User: My target is a RepB plasmid partition domain-containing protein from Azospirillum: MMKEAVPFVTTPRAAKRLVNVYALIRMQVEEADLISLMSPQSSSAKALVMLLAIDIGLPRAAQVLRQEMRRSPHPVRELVDDVIAKCGNHQNEVRQQMQTLGELLANIQPVPDLEQFRRWLPYVDRFSFHKPEALKTILEATVPV

My starting design is a 63-residue minibinder: SIKGLSRKEIIKIDYKYLIKIMKLIFKAAIKVAKTDKDKKDLEEFKDDGKKYGLDDEVKELEQ

Modelled complex:
Amino acid sequence: MMKEAVPFVTTPRAAKRLVNVYALIRMQVEEADLISLMSPQSSSAKALVMLLAIDIGLPRAAQVLRQEMRRSPHPVRELVDDVIAKCGNHQNEVRQQMQTLGELLANIQPVPDLEQFRRWLPYVDRFSFHKPEALKTILEATVPV
Amino acid sequence: SIKGLSRKEIIKIDYKYLIKIMKLIFKAAIKVAKTDKDKKDLEEFKDDGKKYGLDDEVKELEQ
Repeated sequence: MMKEAVPFVTTPRAAKRLVNVYALIRMQVEEADLISLMSPQSSSAKALVMLLAIDIGLPRAAQVLRQEMRRSPHPVRELVDDVIAKCGNHQNEVRQQMQTLGELLANIQPVPDLEQFRRWLPYVDRFSFHKPEALKTILEATVPV
Repeated sequence: SIKGLSRKEIIKIDYKYLIKIMKLIFKAAIKVAKTDKDKKDLEEFKDDGKKYGLDDEVKELEQ
């Protein structure tokens, strides 16, 4: 289940950030959603971990992908293909990261439904941005001792 | 129901996914850690595991 995050972990610092942000989000989640995350059969935890891993490993693709997830009813793999097709010459970094994302997604079975990803977008947007010092302070204050 | 528990207690009850995440991600982090900076970050990650009360799991990962 959590093996889907392994390809995106390129450094020990990225690994630390992934685990800490996941733990912080779990502390913020309401009880009913927490029960869903606790179930090993649920795609809910897989979707959250995938969003966080993509945000850390492929940050430009992650930003675009989350925008498209809000706008479109299509499955995630189709969203990735659509973004690649639409990228112009000045968007090479986004296109290259989206191509990498598409290759990594091909190795993931099954990919969660779009609705499973959408429910986590507010949490991921809030806690996964490029503000490592501020986020580090919040994590240290809220992580159980 | 989780009612009547502090956030600390809720996190302790639901360590299954945190442990699974830590084990898988930590193995990947060991494989990619090459620089002195990476090794320092890896030690910080082990310290985070100890903060979560996962001392035995951290020892397993060092093998």

How does it sit on the target?

Advisor: The prediction cannot place it with confidence. Every structure and binding effect here is computed, not measured in a laboratory. Each mutant is built on and compared with the baseline, the best design so far.

User: Which direction does affinity move with D38I?

Advisor: Downward, by prediction. The binder's second helix trades a charge for a hydrophobic side chain, but neither version docks reliably, so contacts cannot explain the drop.

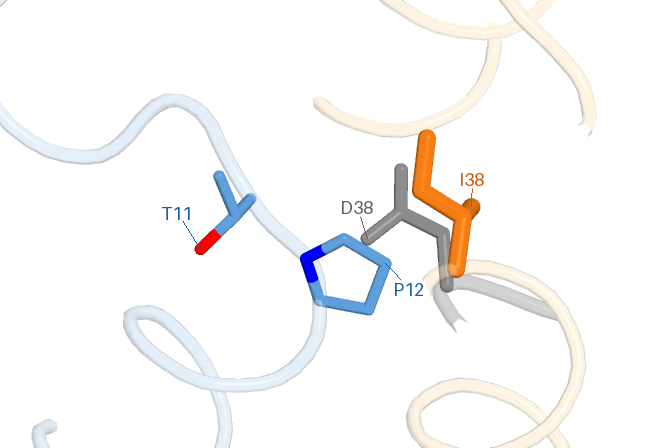
D38I near target T11 and P12, with the old side chain gray, the new one orange and target residues blue. Only one of the repeated predictions is pictured each time, with dashes for its possible hydrogen bonds; a bond that most other predictions lack is treated as absent in the text.

User: I'm thinking about I11M+D14M+V32Y. Worth it?

Advisor: Probably not; binding is predicted to fall. All three substitutions lie in the first helix, and with the placement still uncertain, the cause is unclear.

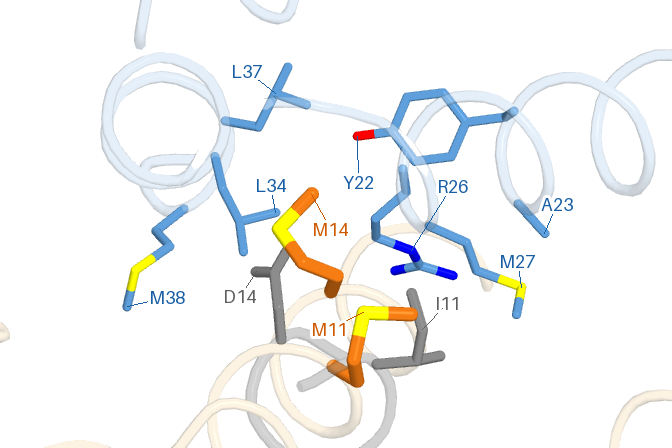
D14M and I11M near target Y22, R26, M27, L34 and M38.

User: Is K3N+K8L a weaker or stronger partner?

Advisor: Neither, the prediction suggests. Removing lysines from the binder's opening loop and first helix leaves its position unresolved. The starting design remains the baseline.

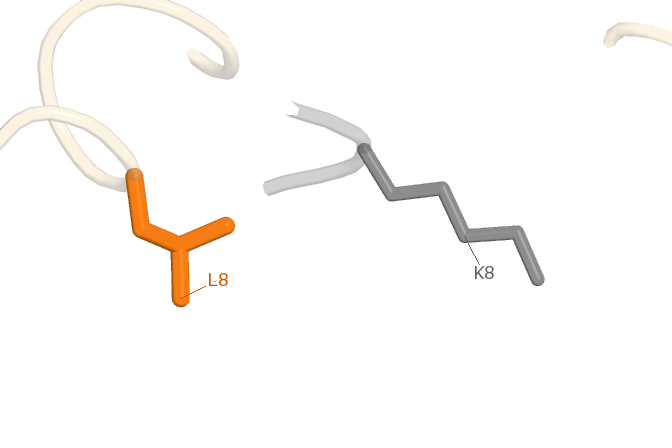
K8L, with the old binder overlaid on the new pose and no target residue close enough to draw.

User: Following I13A+L24V, how does the binder compare?

Advisor: It is predicted to bind better and becomes the baseline. A credible pose emerges, with A13 against target M38 and V24 against target M2. Smaller side chains may let the first helix settle, though neither substitution can be credited alone.

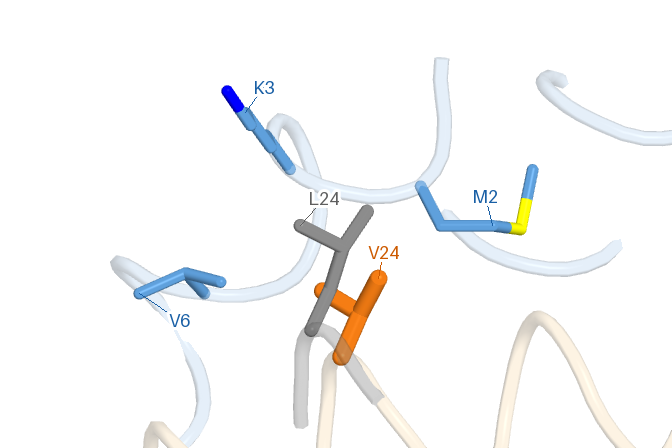
L24V near target M2, K3 and V6.

User: Before I order I21L, does it hurt binding?

Advisor: No, it is predicted to help, and it is kept. Leucine preserves this first-helix position's packing against target M2 and Y22 and also reaches V49. Its different branching probably fits that hydrophobic patch better, even though binder I2, I10 and A33 lose contacts.

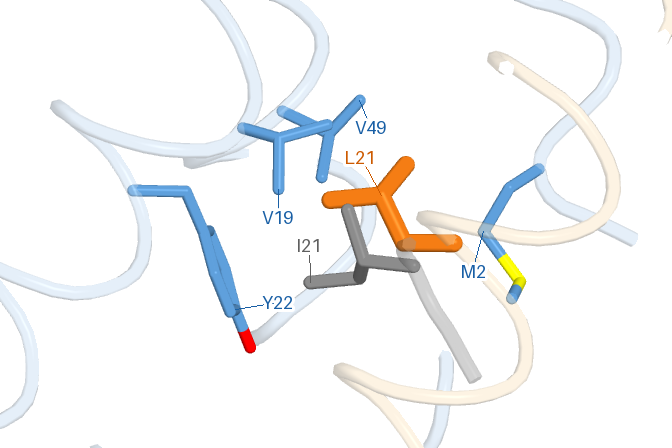
I21L near target M2, V19, Y22 and V49.

User: What does L18Y do to affinity?

Advisor: Leaves it about the same in the prediction, so leucine stays. Midway along the first helix, tyrosine retains target Y22 and A23 and adds V19. However, binder D48 loses its hydrogen bond to target N20, perhaps cancelling the gain.

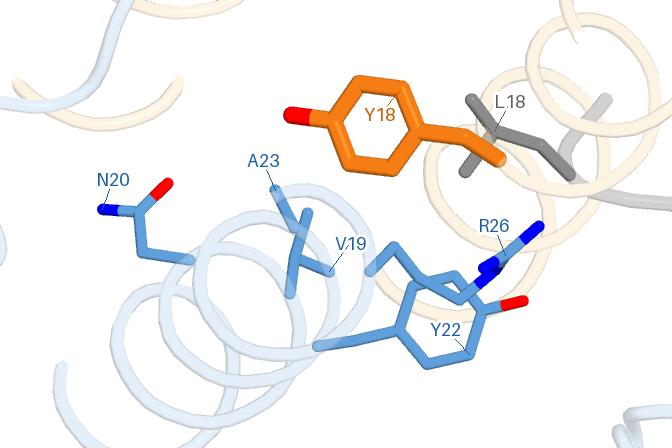
L18Y near target V19, N20, Y22, A23 and R26.

User: Which way does affinity go with V32A?

Advisor: Downward, as modelled. Valine, at the end of the first helix, rests against target T10 and T11. Alanine only grazes them, so it seems too short for this loop.

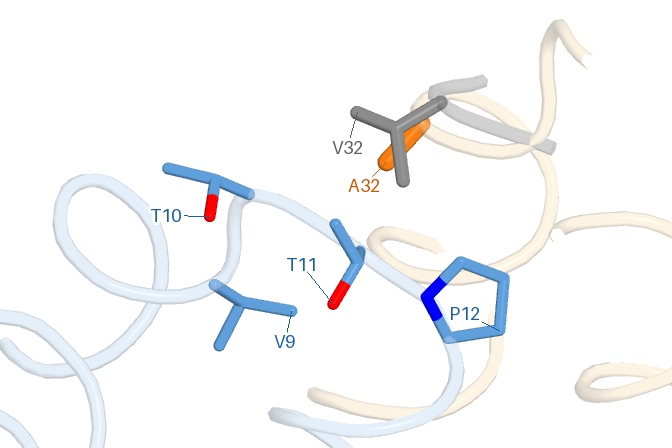
V32A near target V9, T10, T11 and P12.

User: Is L18V worth making?

Advisor: Probably not; weaker binding is expected. Valine keeps target A23 but loses Y22, suggesting this position needs at least leucine's reach. Neighbouring contacts shift too, with binder I10 leaving target I35.

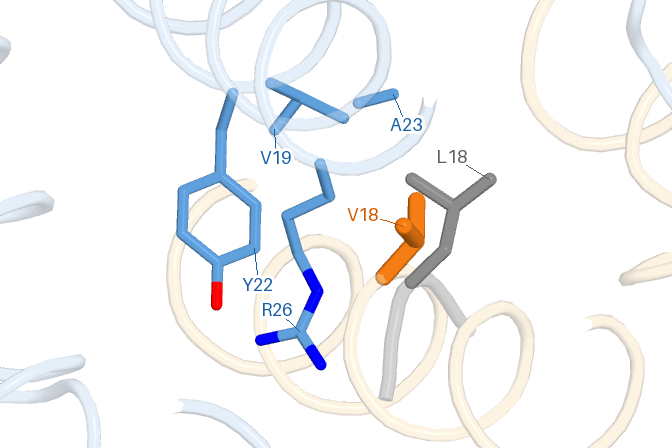
L18V near target V19, Y22, A23 and R26, with the old binder overlaid on the new pose.

User: Does I2L+D14Q+Y15D make a weaker or stronger partner?

Advisor: Stronger, by prediction, and all three carry forward. In the opening loop, L2 meets target I35 and M38, where isoleucine had no stable contact. Q14 keeps aspartate's hydrogen bond to target Y22, replaces its salt bridge to R26 with a hydrogen bond, and extends its packing from M38 to L34 and L37. D15 takes over that salt bridge, where tyrosine only brushed the arginine. This division of labour may help, but the individual contributions are unresolved.

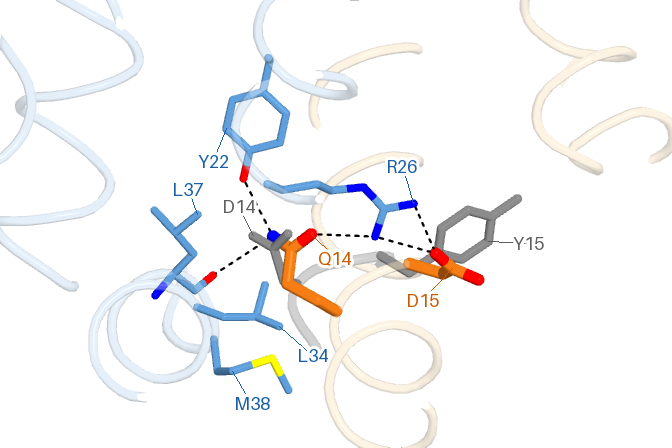
D14Q and Y15D near target Y22, R26, L34, L37 and M38.

User: How does Q14D+L18Y compare with that baseline?

Advisor: It is predicted to bind worse. Aspartate bonds with target Y22 and R26 but gives up glutamine's packing against L34, L37 and M38, while Y18 adds target V19 and A23. Since L18Y alone was neutral on an earlier baseline, losing glutamine is the likelier cause.

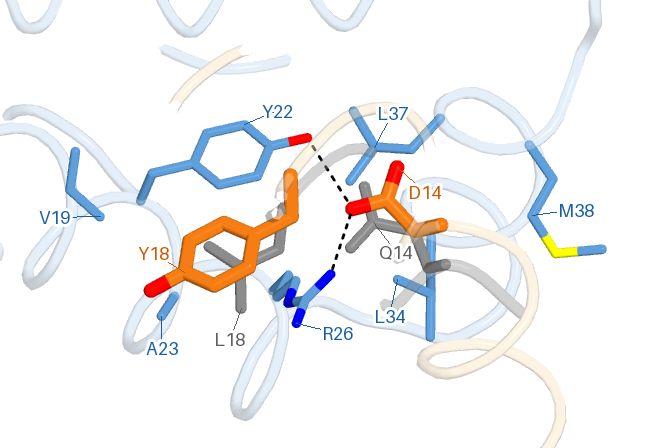
L18Y and Q14D near target V19, Y22, R26, L34 and M38.

User: Before I order Q14Y+A28V+A33Y, does it hurt?

Advisor: Yes, predicted binding suffers badly, and the binder no longer docks reliably. In the baseline, Q14 bonds to target Y22 and R26, A28 nestles against target V6 and V9, and loop residue A33 skims target P12. Larger side chains may crowd the interface, but none can be blamed individually.

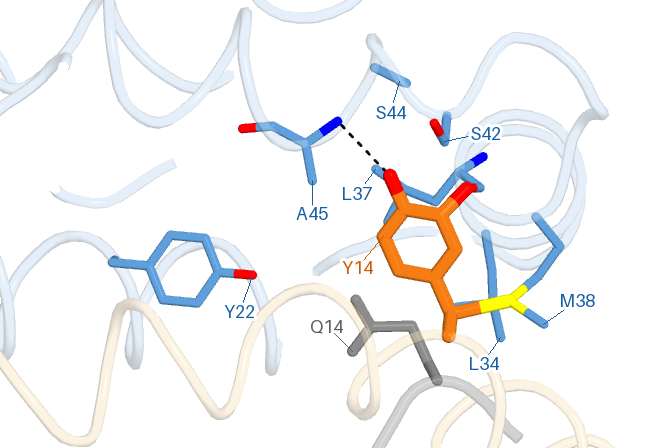
Q14Y near target Y22, L34, L37 and M38.

User: What does A13P do to affinity?

Advisor: Reduces it, in the model. Alanine's faint contact with target M38 disappears, as do binder Q14's hydrogen bonds to target Y22 and R26. Proline lacks a backbone amide hydrogen and probably distorts the first helix.

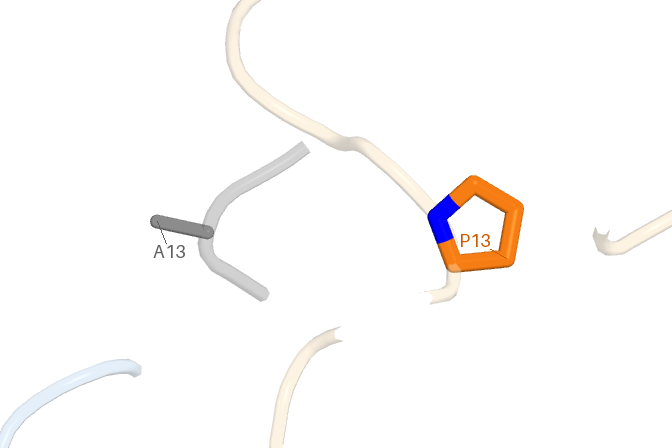
A13P, with the old binder overlaid on the new pose and no target residue close enough to draw.

User: Which direction does Y17L move affinity?

Advisor: Downward, by prediction. This first-helix tyrosine hydrogen-bonds to the backbone of target M38 and lies against M38 and P40. Leucine, lacking both ring and hydroxyl, makes only glancing contacts, which plausibly explains the loss.

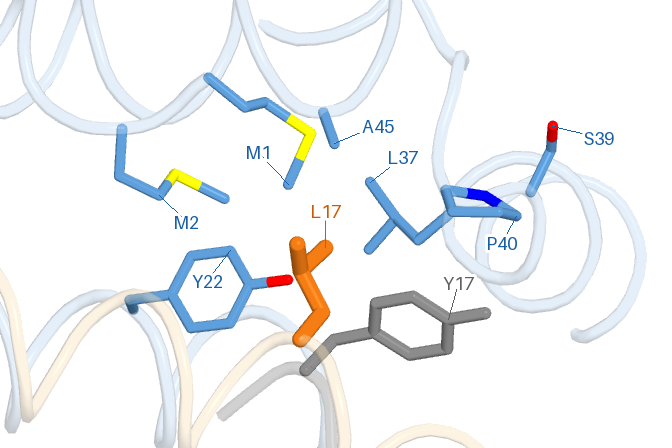
Y17L near target M1, M2, Y22, L37 and P40.

User: I'm considering D48I. Worth it?

Advisor: Probably, yes. A gain in binding is predicted, and it joins the baseline. On the second helix, aspartate's hydrogen bond to target N20 gives way to packing against K16, V19 and N20, and binder D41 gains a salt bridge to target K16. Covering the valine and lysine's hydrocarbon stem seems worth more than the polar contact.

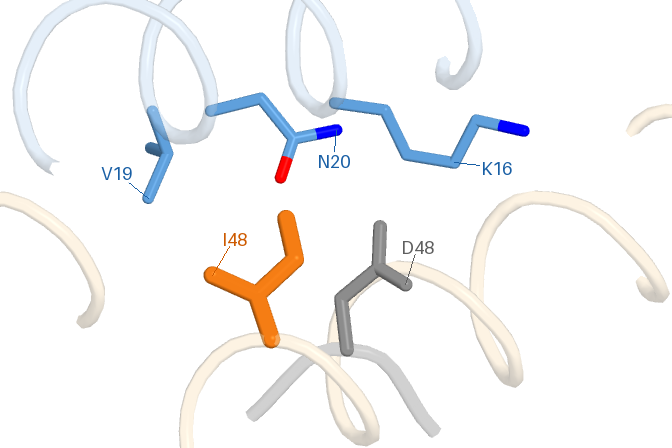
D48I near target K16, V19 and N20.

User: Is I10L+Y17F+A29S a weaker or stronger partner?

Advisor: Weaker, as computed. L10 keeps target E31, L34 and I35, and S29 keeps target P12. F17 cannot hydrogen-bond to the target's M38 backbone and lies instead against M2, Y22, A45 and V49. The missing hydroxyl is a suspect, though this mutant does not isolate it.

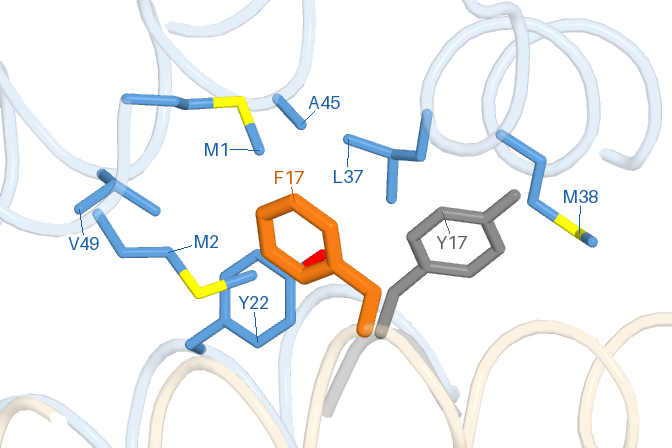
Y17F near target M2, Y22, M38, A45 and V49.

User: Following V32N, how does the binder compare with the baseline?

Advisor: It is predicted to bind far worse. Asparagine gains a hydrogen bond to the backbone of target T10 but loses T11, while binder I25 and A28 lose target V9 and V6, respectively. As with alanine, the likely problem is losing valine's nonpolar fit.

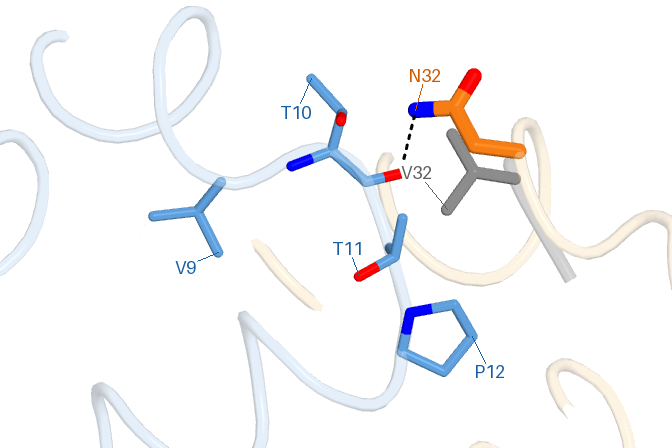
V32N near target V9, T10, T11 and P12.

User: Which design is best overall?

Advisor: I2L+I13A+D14Q+Y15D+I21L+L24V+D48I, which has a confidently modelled interface and is predicted to bind far better than the start: SLKGLSRKEIIKAQDKYLIKLMKVIFKAAIKVAKTDKDKKDLEEFKDIGKKYGLDDEVKELEQ

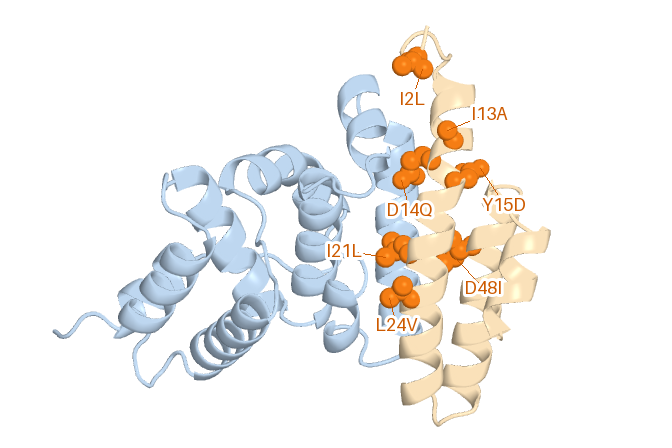
The final complex, with the target pale blue, the binder pale orange and side chains that differ from the start as orange spheres.

User: What does this target want from a binder?

Advisor: The predictions favor a largely hydrophobic first-helix face: I10 and I11 around target L34, L18 and L21 against target Y22, I25 and A28 against target V9, and V32 against target T10 and T11. Polar groups suit specific partners, with Q14 bonding to target Y22 and R26, D15 pairing with that arginine, and Y17 reaching the target's M38 backbone. On the second helix, they favor hydrophobic F45 and I48 over target V19, with acidic D41 and E44 beside target K16.

They disfavor proline at binder position 13, shortening Q14 or L18, replacing Y17 with a purely hydrophobic residue, making V32 smaller or polar, and enlarging positions 14, 28 and 33 together.